# Pairing a minibinder with a strand of 6-carboxytetrahydropterin synthase

An exposed β-strand poses a particular chemical problem. Its backbone offers hydrogen bonds to almost any partner strand, but water can satisfy those groups too, so a binder also needs side chains that fit the surrounding surface. On 6-carboxytetrahydropterin synthase, that surface mixes glycines, hydrophobic groups and charges, with a helix running alongside.

The target sequence: MEIHINGGANNIRFSAAHFIPNIEKCSRLHGHDYSVDLTLNGEMVEGVLIDYGIIKKEIRDIIDPIDHKVIVPARDRYSVHKVENGVCTVNFRQKEYQFPERDVFFLDSDMSSSENLSQYFFTMLSERIRKHRNIKFLTVVVYEGPGQGAKSEGGIDQ

The starting 65-residue minibinder: GEEHLLVQTIWTKDKERAIRKAMYLHERRPNASVRLTREAEDEFVVRVVRADRKTLEIDPRVLEQ

Predicted complex (target, then binder):
Amino acid sequence: MEIHINGGANNIRFSAAHFIPNIEKCSRLHGHDYSVDLTLNGEMVEGVLIDYGIIKKEIRDIIDPIDHKVIVPARDRYSVHKVENGVCTVNFRQKEYQFPERDVFFLDSDMSSSENLSQYFFTMLSERIRKHRNIKFLTVVVYEGPGQGAKSEGGIDQ
Amino acid sequence: GEEHLLVQTIWTKDKERAIRKAMYLHERRPNASVRLTREAEDEFVVRVVRADRKTLEIDPRVLEQ
Repeated sequence: MEIHINGGANNIRFSAAHFIPNIEKCSRLHGHDYSVDLTLNGEMVEGVLIDYGIIKKEIRDIIDPIDHKVIVPARDRYSVHKVENGVCTVNFRQKEYQFPERDVFFLDSDMSSSENLSQYFFTMLSERIRKHRNIKFLTVVVYEGPGQGAKSEGGIDQ
Repeated sequence: GEEHLLVQTIWTKDKERAIRKAMYLHERRPNASVRLTREAEDEFVVRVVRADRKTLEIDPRVLEQ
């Protein structure tokens, strides 16, 4: 049994700014309107795979902290960050950005590309829904615009 | 048991971006196999799978006009 949740149709969307240190034009600060699609596969329990409202709430709780933020990689591999006196400073490639700390989301990754976001959402959502033992497989699709995006998918073992 | 990320798929309309992404992911990820395909005139897809042997496969159609 499979359910699909269209992020655009269900307002599972967020806006964020980011930079990709190792890519020419994308190393400049820029933003996207993201949407997130979910597909869940599993076994029916009493005629239901999972309550639609439960899944929508779980994913919105994950994406809402990112909405209207600048995404900064928390792992200092391709960029280095420091927080002092409520200011986040980011350095790479002879650049320096400064943001109010409250305007930043620190992504647990070394980059903030769509594949890093989809992996983050896959991990976070899998942990939240693992208690629903009938759900066996999760697919997360992150769209960053027409013709660009990333999908992360895998099993949820109980 | 634990959940495991099994596959990533990245798509873009930009041929050069797709090639760079495929090469980067192949070089930087331990235990990853990467395949780059062209699904349509302006659709390039990088598929990444966890594997014991690292491979990089680029579909010849990626370089066509």

Structures and outcomes alike are computed, not measured, with each mutation's effect inferred from a model of the interface.

The binder's first strand pairs with the target's G149, K151 and E153, while its first helix reaches the target's E115 and Y78. Every mutation is in the binder, and residues numbered above 65 always belong to the target. Each trial builds on the baseline, the best design so far, and is compared with it.

## W11F

The first trial, W11F, flags a possible large gain in predicted affinity. On the binder's first strand, tryptophan and phenylalanine both lie against the target's V141, Y143 and G147 through A150, with a backbone hydrogen bond to G149. Elsewhere, binder R17 trades its hydrogen bond to Q148 for packing, and Y24 loses its packing against Y78.

The smaller ring may sit more comfortably on this glycine-rich patch, though the contacts alone don't explain the gain. W11F becomes the baseline.

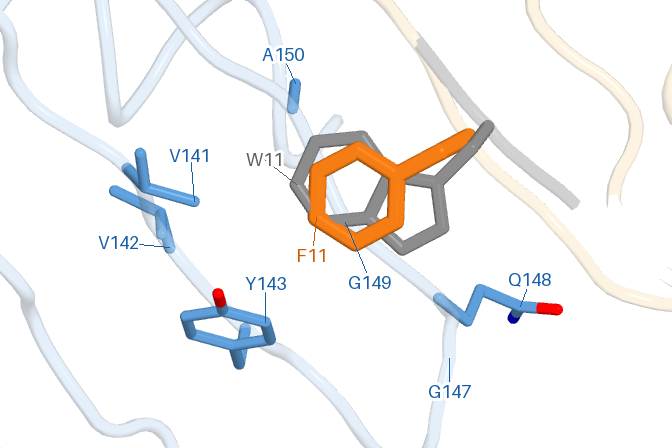
W11F beside target V141, Y143 and G147–A150, with the old side chain gray, the new one orange and target residues blue. The close-ups each come from a single predicted structure, whose polar contacts are dashed; the text follows the consensus of the predictions, so the two can differ.

## L6E/I10V/F11Y

With L6E/I10V/F11Y, the binder is predicted to bind far less tightly. The model cannot place it reliably, so new contacts are unknown. The mutations put a charge in the loop near target E153, shorten the side chain resting on E115, and add a hydroxyl to the ring at 11. Any could be responsible, and none is kept.

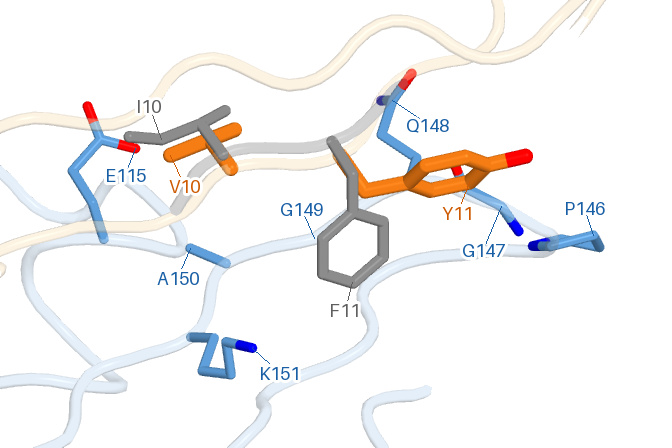
F11Y and I10V laid onto the earlier pose, near target E115 and P146–K151.

## I10W

The I10W variant is expected to bind much worse. This strand position leaves target E115 to pack against Q148 and A150 and hydrogen-bond to S114. Binder R17 regains its hydrogen bond to Q148 but loses packing there and a salt bridge to E144, while T9 stops packing against K151. The bulky indole probably disturbs its neighbors, and I10 stays.

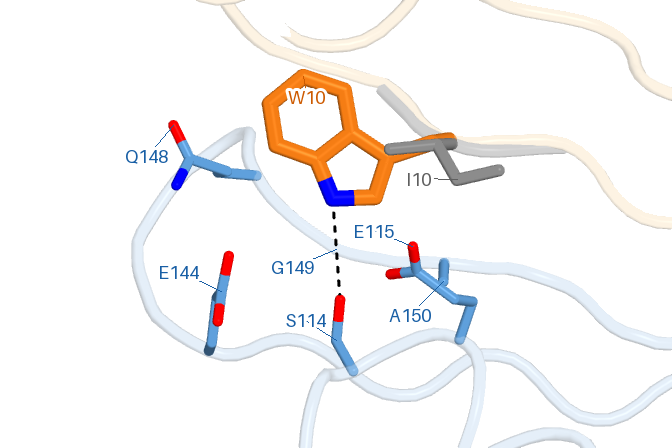
I10W near target S114, E115, Q148 and A150.

## F11N

Under F11N, predicted affinity falls steeply. No trustworthy binding arrangement emerges. Small, polar asparagine is presumably a poor substitute for a ring covering the target's V141, Y143 and nearby glycines. The baseline keeps F11.

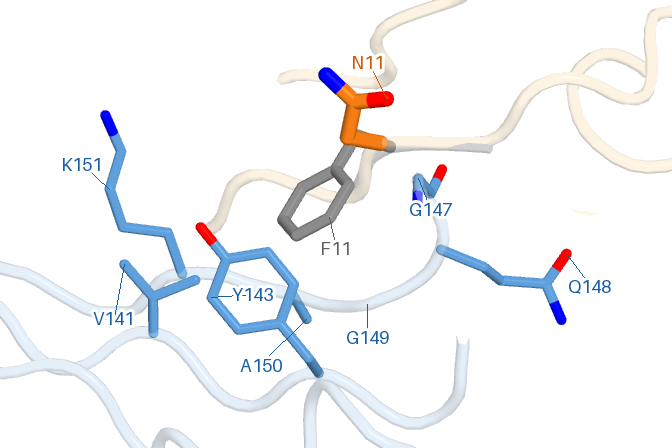
F11N laid onto the earlier pose, near target V141, Y143 and G147–K151.

## R28M

In the R28M variant, modelled recognition of the target is about the same. Arginine on the binder's first helix sits near the like-charged target R77, whereas methionine removes that pairing and leans against Y78. The apparent tidying brings no clear benefit, so R28 stays.

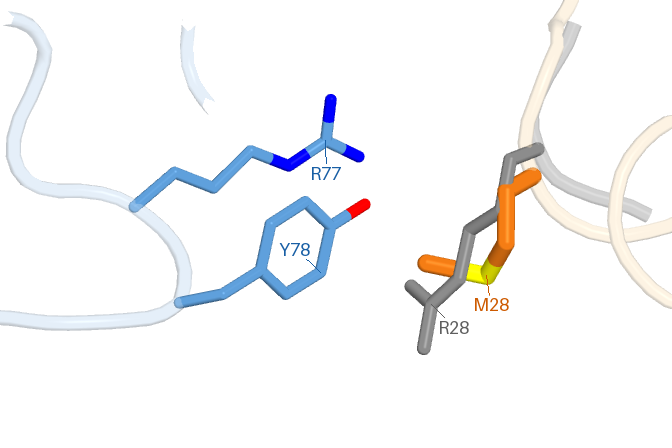
R28M beside target R77 and Y78.

## L5P/L25H/E43F

The L5P/L25H/E43F variant is predicted to bind more strongly than the baseline. On the helix, L25 only grazes target E115, but histidine packs against it and donates a hydrogen bond, a natural match for a carboxylate. On the third strand, E43 has no lasting contact, while phenylalanine reaches G147. Loop position 5 just brushes E153 and G154 either way, and binder Y24 gains a hydrogen bond to Y78.

H25 and F43 are plausible contributors, but neither is tested alone. All three mutations join the baseline.

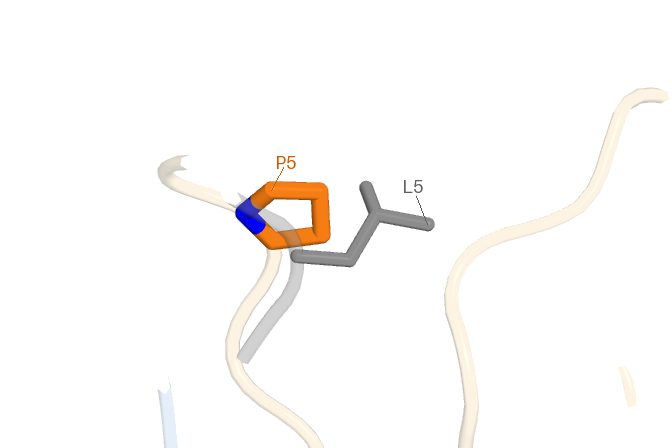
L5P, with no target residue close enough to draw.

## Q8Y

Q8Y raises a flag for a possible large loss of predicted affinity. From the binder's strand, glutamine hydrogen-bonds to both the backbone of target E115 and S152, linking the target's helix and strand. With tyrosine, the model finds no convincing complex. A rigid ring likely cannot reproduce the amide's bridge, so Q8 remains.

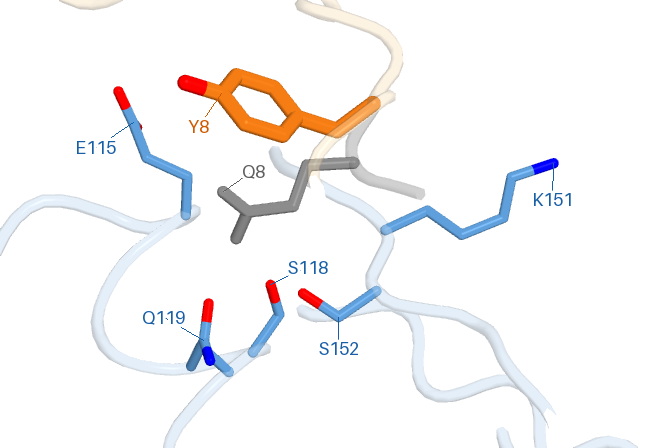
Q8Y laid onto the earlier pose, near target E115, S118, Q119 and S152.

## D52A

With D52A, the binder appears in the model to bind about as tightly. This loop position makes no persistent target contact with or without its charge. The mutation is not kept.

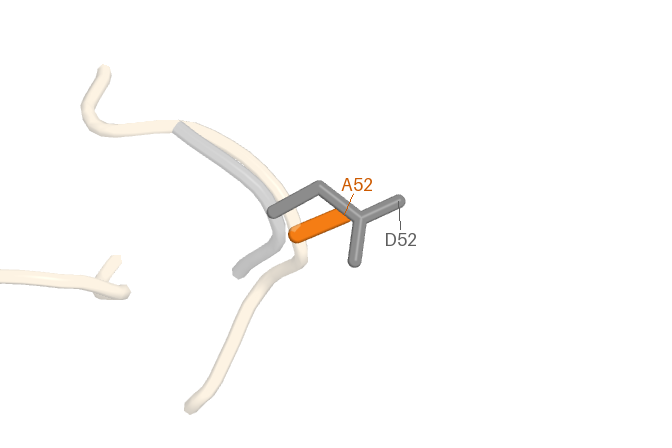
D52A, with no target residue near enough to show.

## H4L/L6I/F11R

The H4L/L6I/F11R variant is computed to bind far worse. Its placement is uncertain. In the baseline, loop residue H4 has no steady contact, but L6 nestles against the target's Q119, F122, S152 and E153. Reshaping that leucine could hurt, as could putting a charge on the patch under F11. The trial cannot separate them, and the baseline stands.

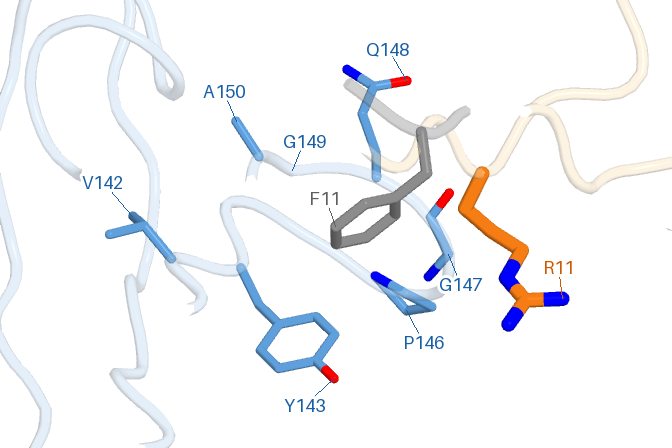
F11R laid onto the earlier pose, near target Y143 and P146–A150.

## R53V

Under R53V, predicted affinity hardly moves. Neither side chain at this loop position engages the target consistently. Binder Q8 adds packing against S152 without evident benefit, and R53 is retained.

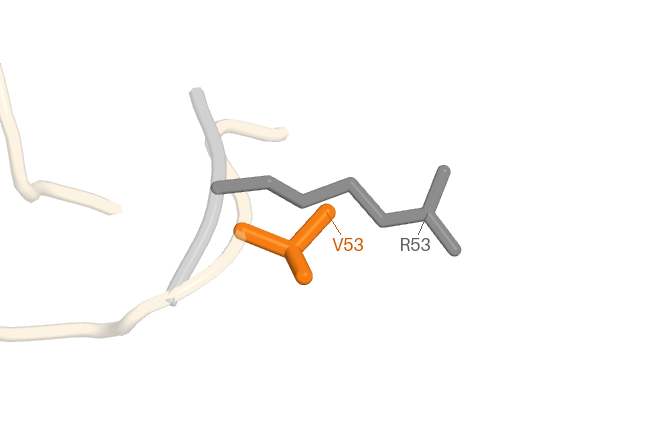
R53V, with no target residue in drawing range.

## E2R/F11M/F43Y

In the E2R/F11M/F43Y variant, modelled recognition is much poorer. Methionine keeps the backbone bond to target G149 and packs against G149 and A150, but gives up V141, Y143, G147 and Q148. Tyrosine at 43 only skims G147, and loop position 2 shifts its glancing contact from I156 and D157 to T123 and E127. Binder L6 loses Q119 and E153, and Y24 loses its bond to Y78.

Reduced coverage at 11 is a likely cause, though not an isolated one. All three mutations are dropped.

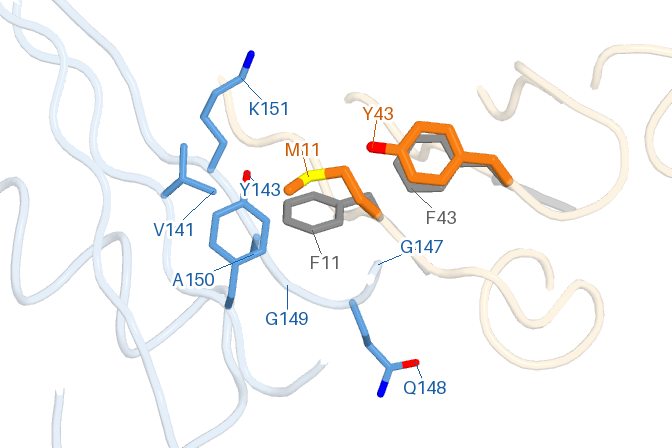
F11M and F43Y near target V141, Y143 and G147–K151.

## K13R

The K13R variant is expected to bind about as strongly as the baseline. Just past the binder's first strand, both long, positive side chains rest against target G147, so the swap changes little. K13 stays.

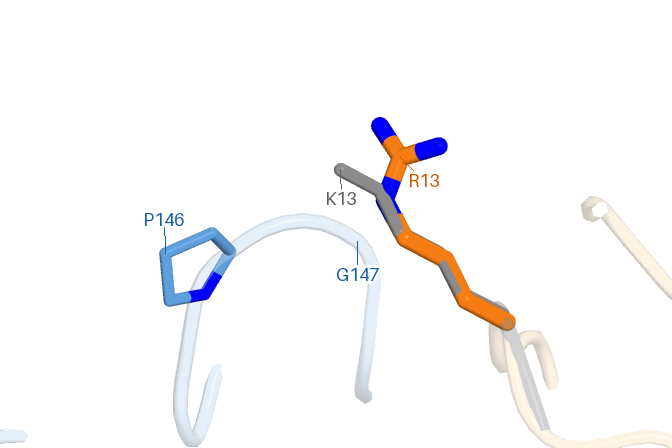
K13R beside target P146 and G147.

## T9I

For T9I, the flag is a possible loss of predicted affinity. Isoleucine preserves threonine's backbone bond and packing with target K151. Binder V7 gains packing against E153, while Y24 loses its bond to Y78. Threonine's hydroxyl may better suit these charged surroundings, but the local contacts don't settle it. T9 is kept.

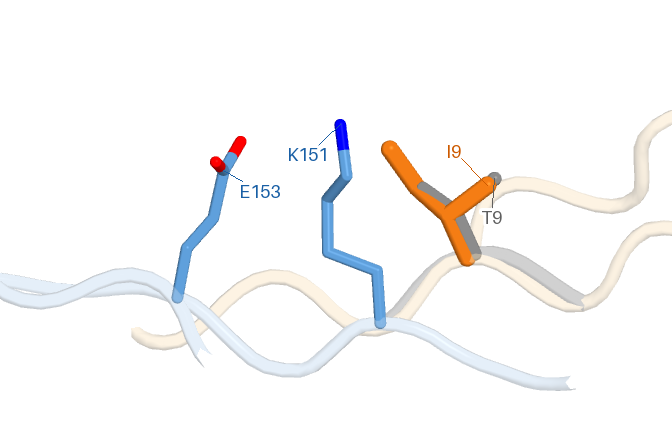
T9I beside target K151 and E153.

## L6N/F11L/R17K

With L6N/F11L/R17K, the binder is predicted to hold the target far less tightly. No dependable pose results. The mutations make the side chain against target F122 polar, remove the ring at 11, and shorten the helix residue that forms a salt bridge with E144 and packs against Q148. Their effects are entangled, and none goes forward.

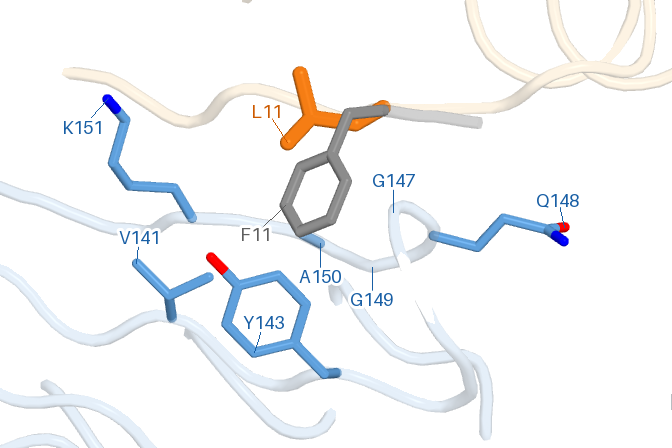
F11L, from the combined variant, near target V141, Y143 and G147–K151.

## F11L

The F11L variant is also predicted to bind far worse. Again the model cannot settle on a placement, so this mutation suffices without the previous trial's other two. Hydrophobicity alone seems inadequate: branched leucine lacks the flat face that phenylalanine lays across target G147 through A150. F11 stays.

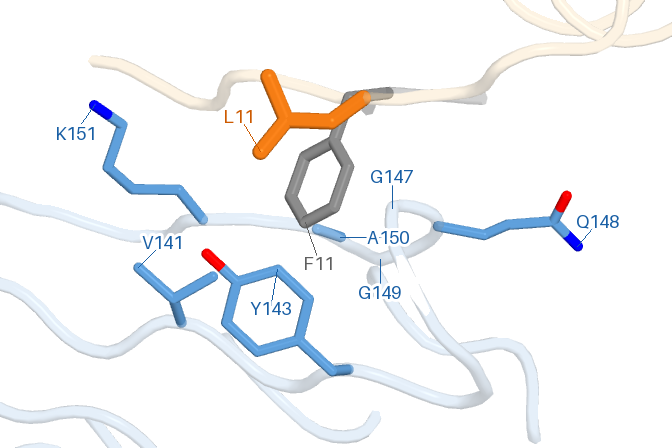
F11L alone, near target V141, Y143 and G147–K151.

## Q8H/T9K/R28E

Under Q8H/T9K/R28E, computed affinity drops sharply. Histidine keeps the hydrogen bond to target S152 but loses the one to E115's backbone. Lysine preserves strand pairing and packing while placing a positive charge beside K151. Binder L6 also loses Q119, F122 and S152.

Glutamate at 28 turns a like-charge pairing into a salt bridge with R77 and hydrogen-bonds to Y78, but the strand changes probably outweigh any benefit. The baseline is unchanged.

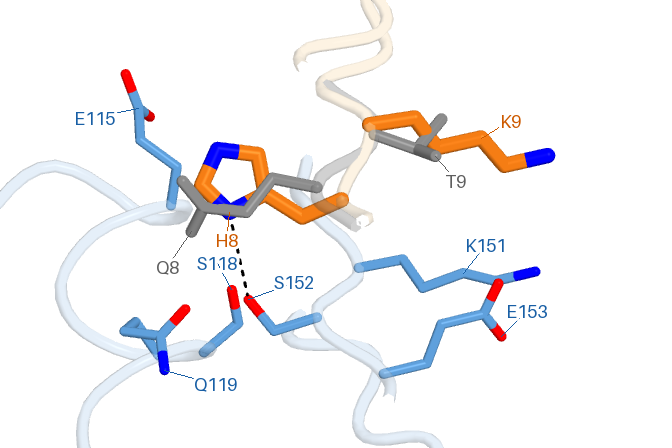
Q8H and T9K near target E115, K151, S152 and E153.

## R50P

In the R50P variant, predicted recognition is better. Neither residue at this third-strand position holds a contact with the target, so contacts don't explain the gain. Proline restricts the backbone and might act through the binder's own shape. R50P enters the baseline.

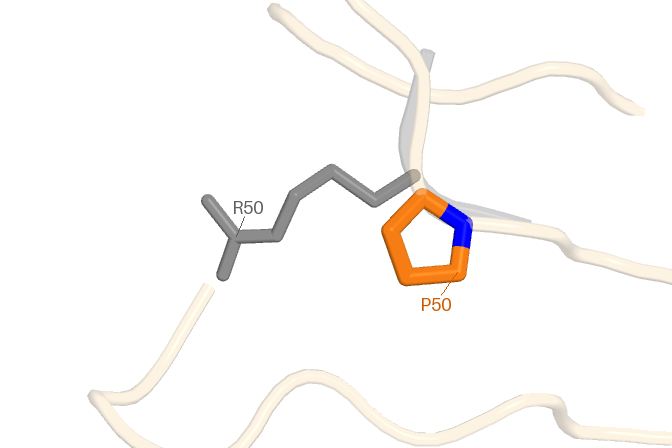
R50P, with no target residue close enough to draw.

## F11A

The F11A variant is predicted to bind much less strongly than the baseline. The model gives no reliable complex. A methyl group presumably leaves most of the patch around target V141 and Y143 uncovered, and F11 is retained.

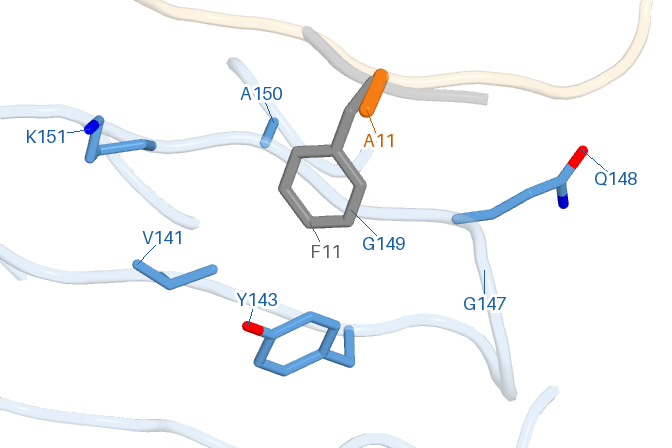
F11A laid onto the earlier pose, near target V141, Y143 and G147–K151.

## What this target wants

The best design carries L5P/W11F/L25H/E43F/R50P. It has a confidently modelled interface and is predicted to bind far better than the start.

Its sequence: GEEHPLVQTIFTKDKERAIRKAMYHHERRPNASVRLTREAEDFFVVRVVPADRKTLEIDPRVLEQ

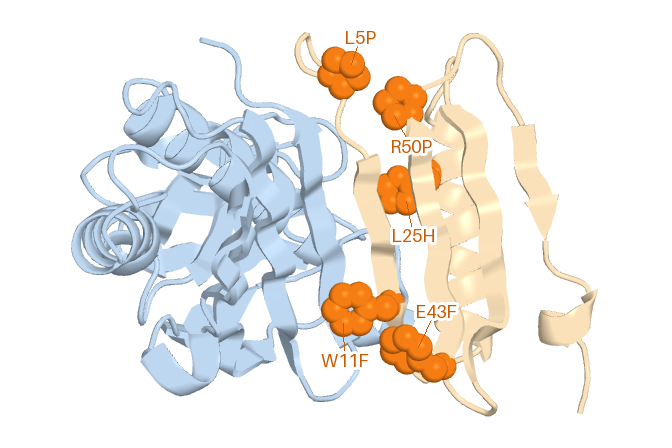
The final complex, with the target pale blue, the binder pale orange and side chains that differ from the start as orange spheres.

The predictions favor a binder strand paired through positions 7, 9 and 11 with target E153, K151 and G149. At 11 they favor phenylalanine: tryptophan does much worse, as do leucine, asparagine and alanine. Tyrosine, arginine and methionine fare poorly too, though only tested alongside other mutations.

Along that strand, the model prefers glutamine at 8 to bridge E115 and S152, threonine over isoleucine at 9, and isoleucine over tryptophan at 10. Leucine at 6 supplies hydrophobic contact with F122, although it is never varied alone.

The binder's helix adds polar partners, with R17 meeting E144, K21 and H25 meeting E115, and Y24 bonding to Y78. F43 rests on G147, and proline is favored at 50 for reasons the contacts don't reveal. The single swaps at 13, 28, 52 and 53 make little predicted difference. Above all, the predictions favor keeping the phenyl ring at 11 and avoiding bulky aromatics at 8 and 10, even when they offer new contacts.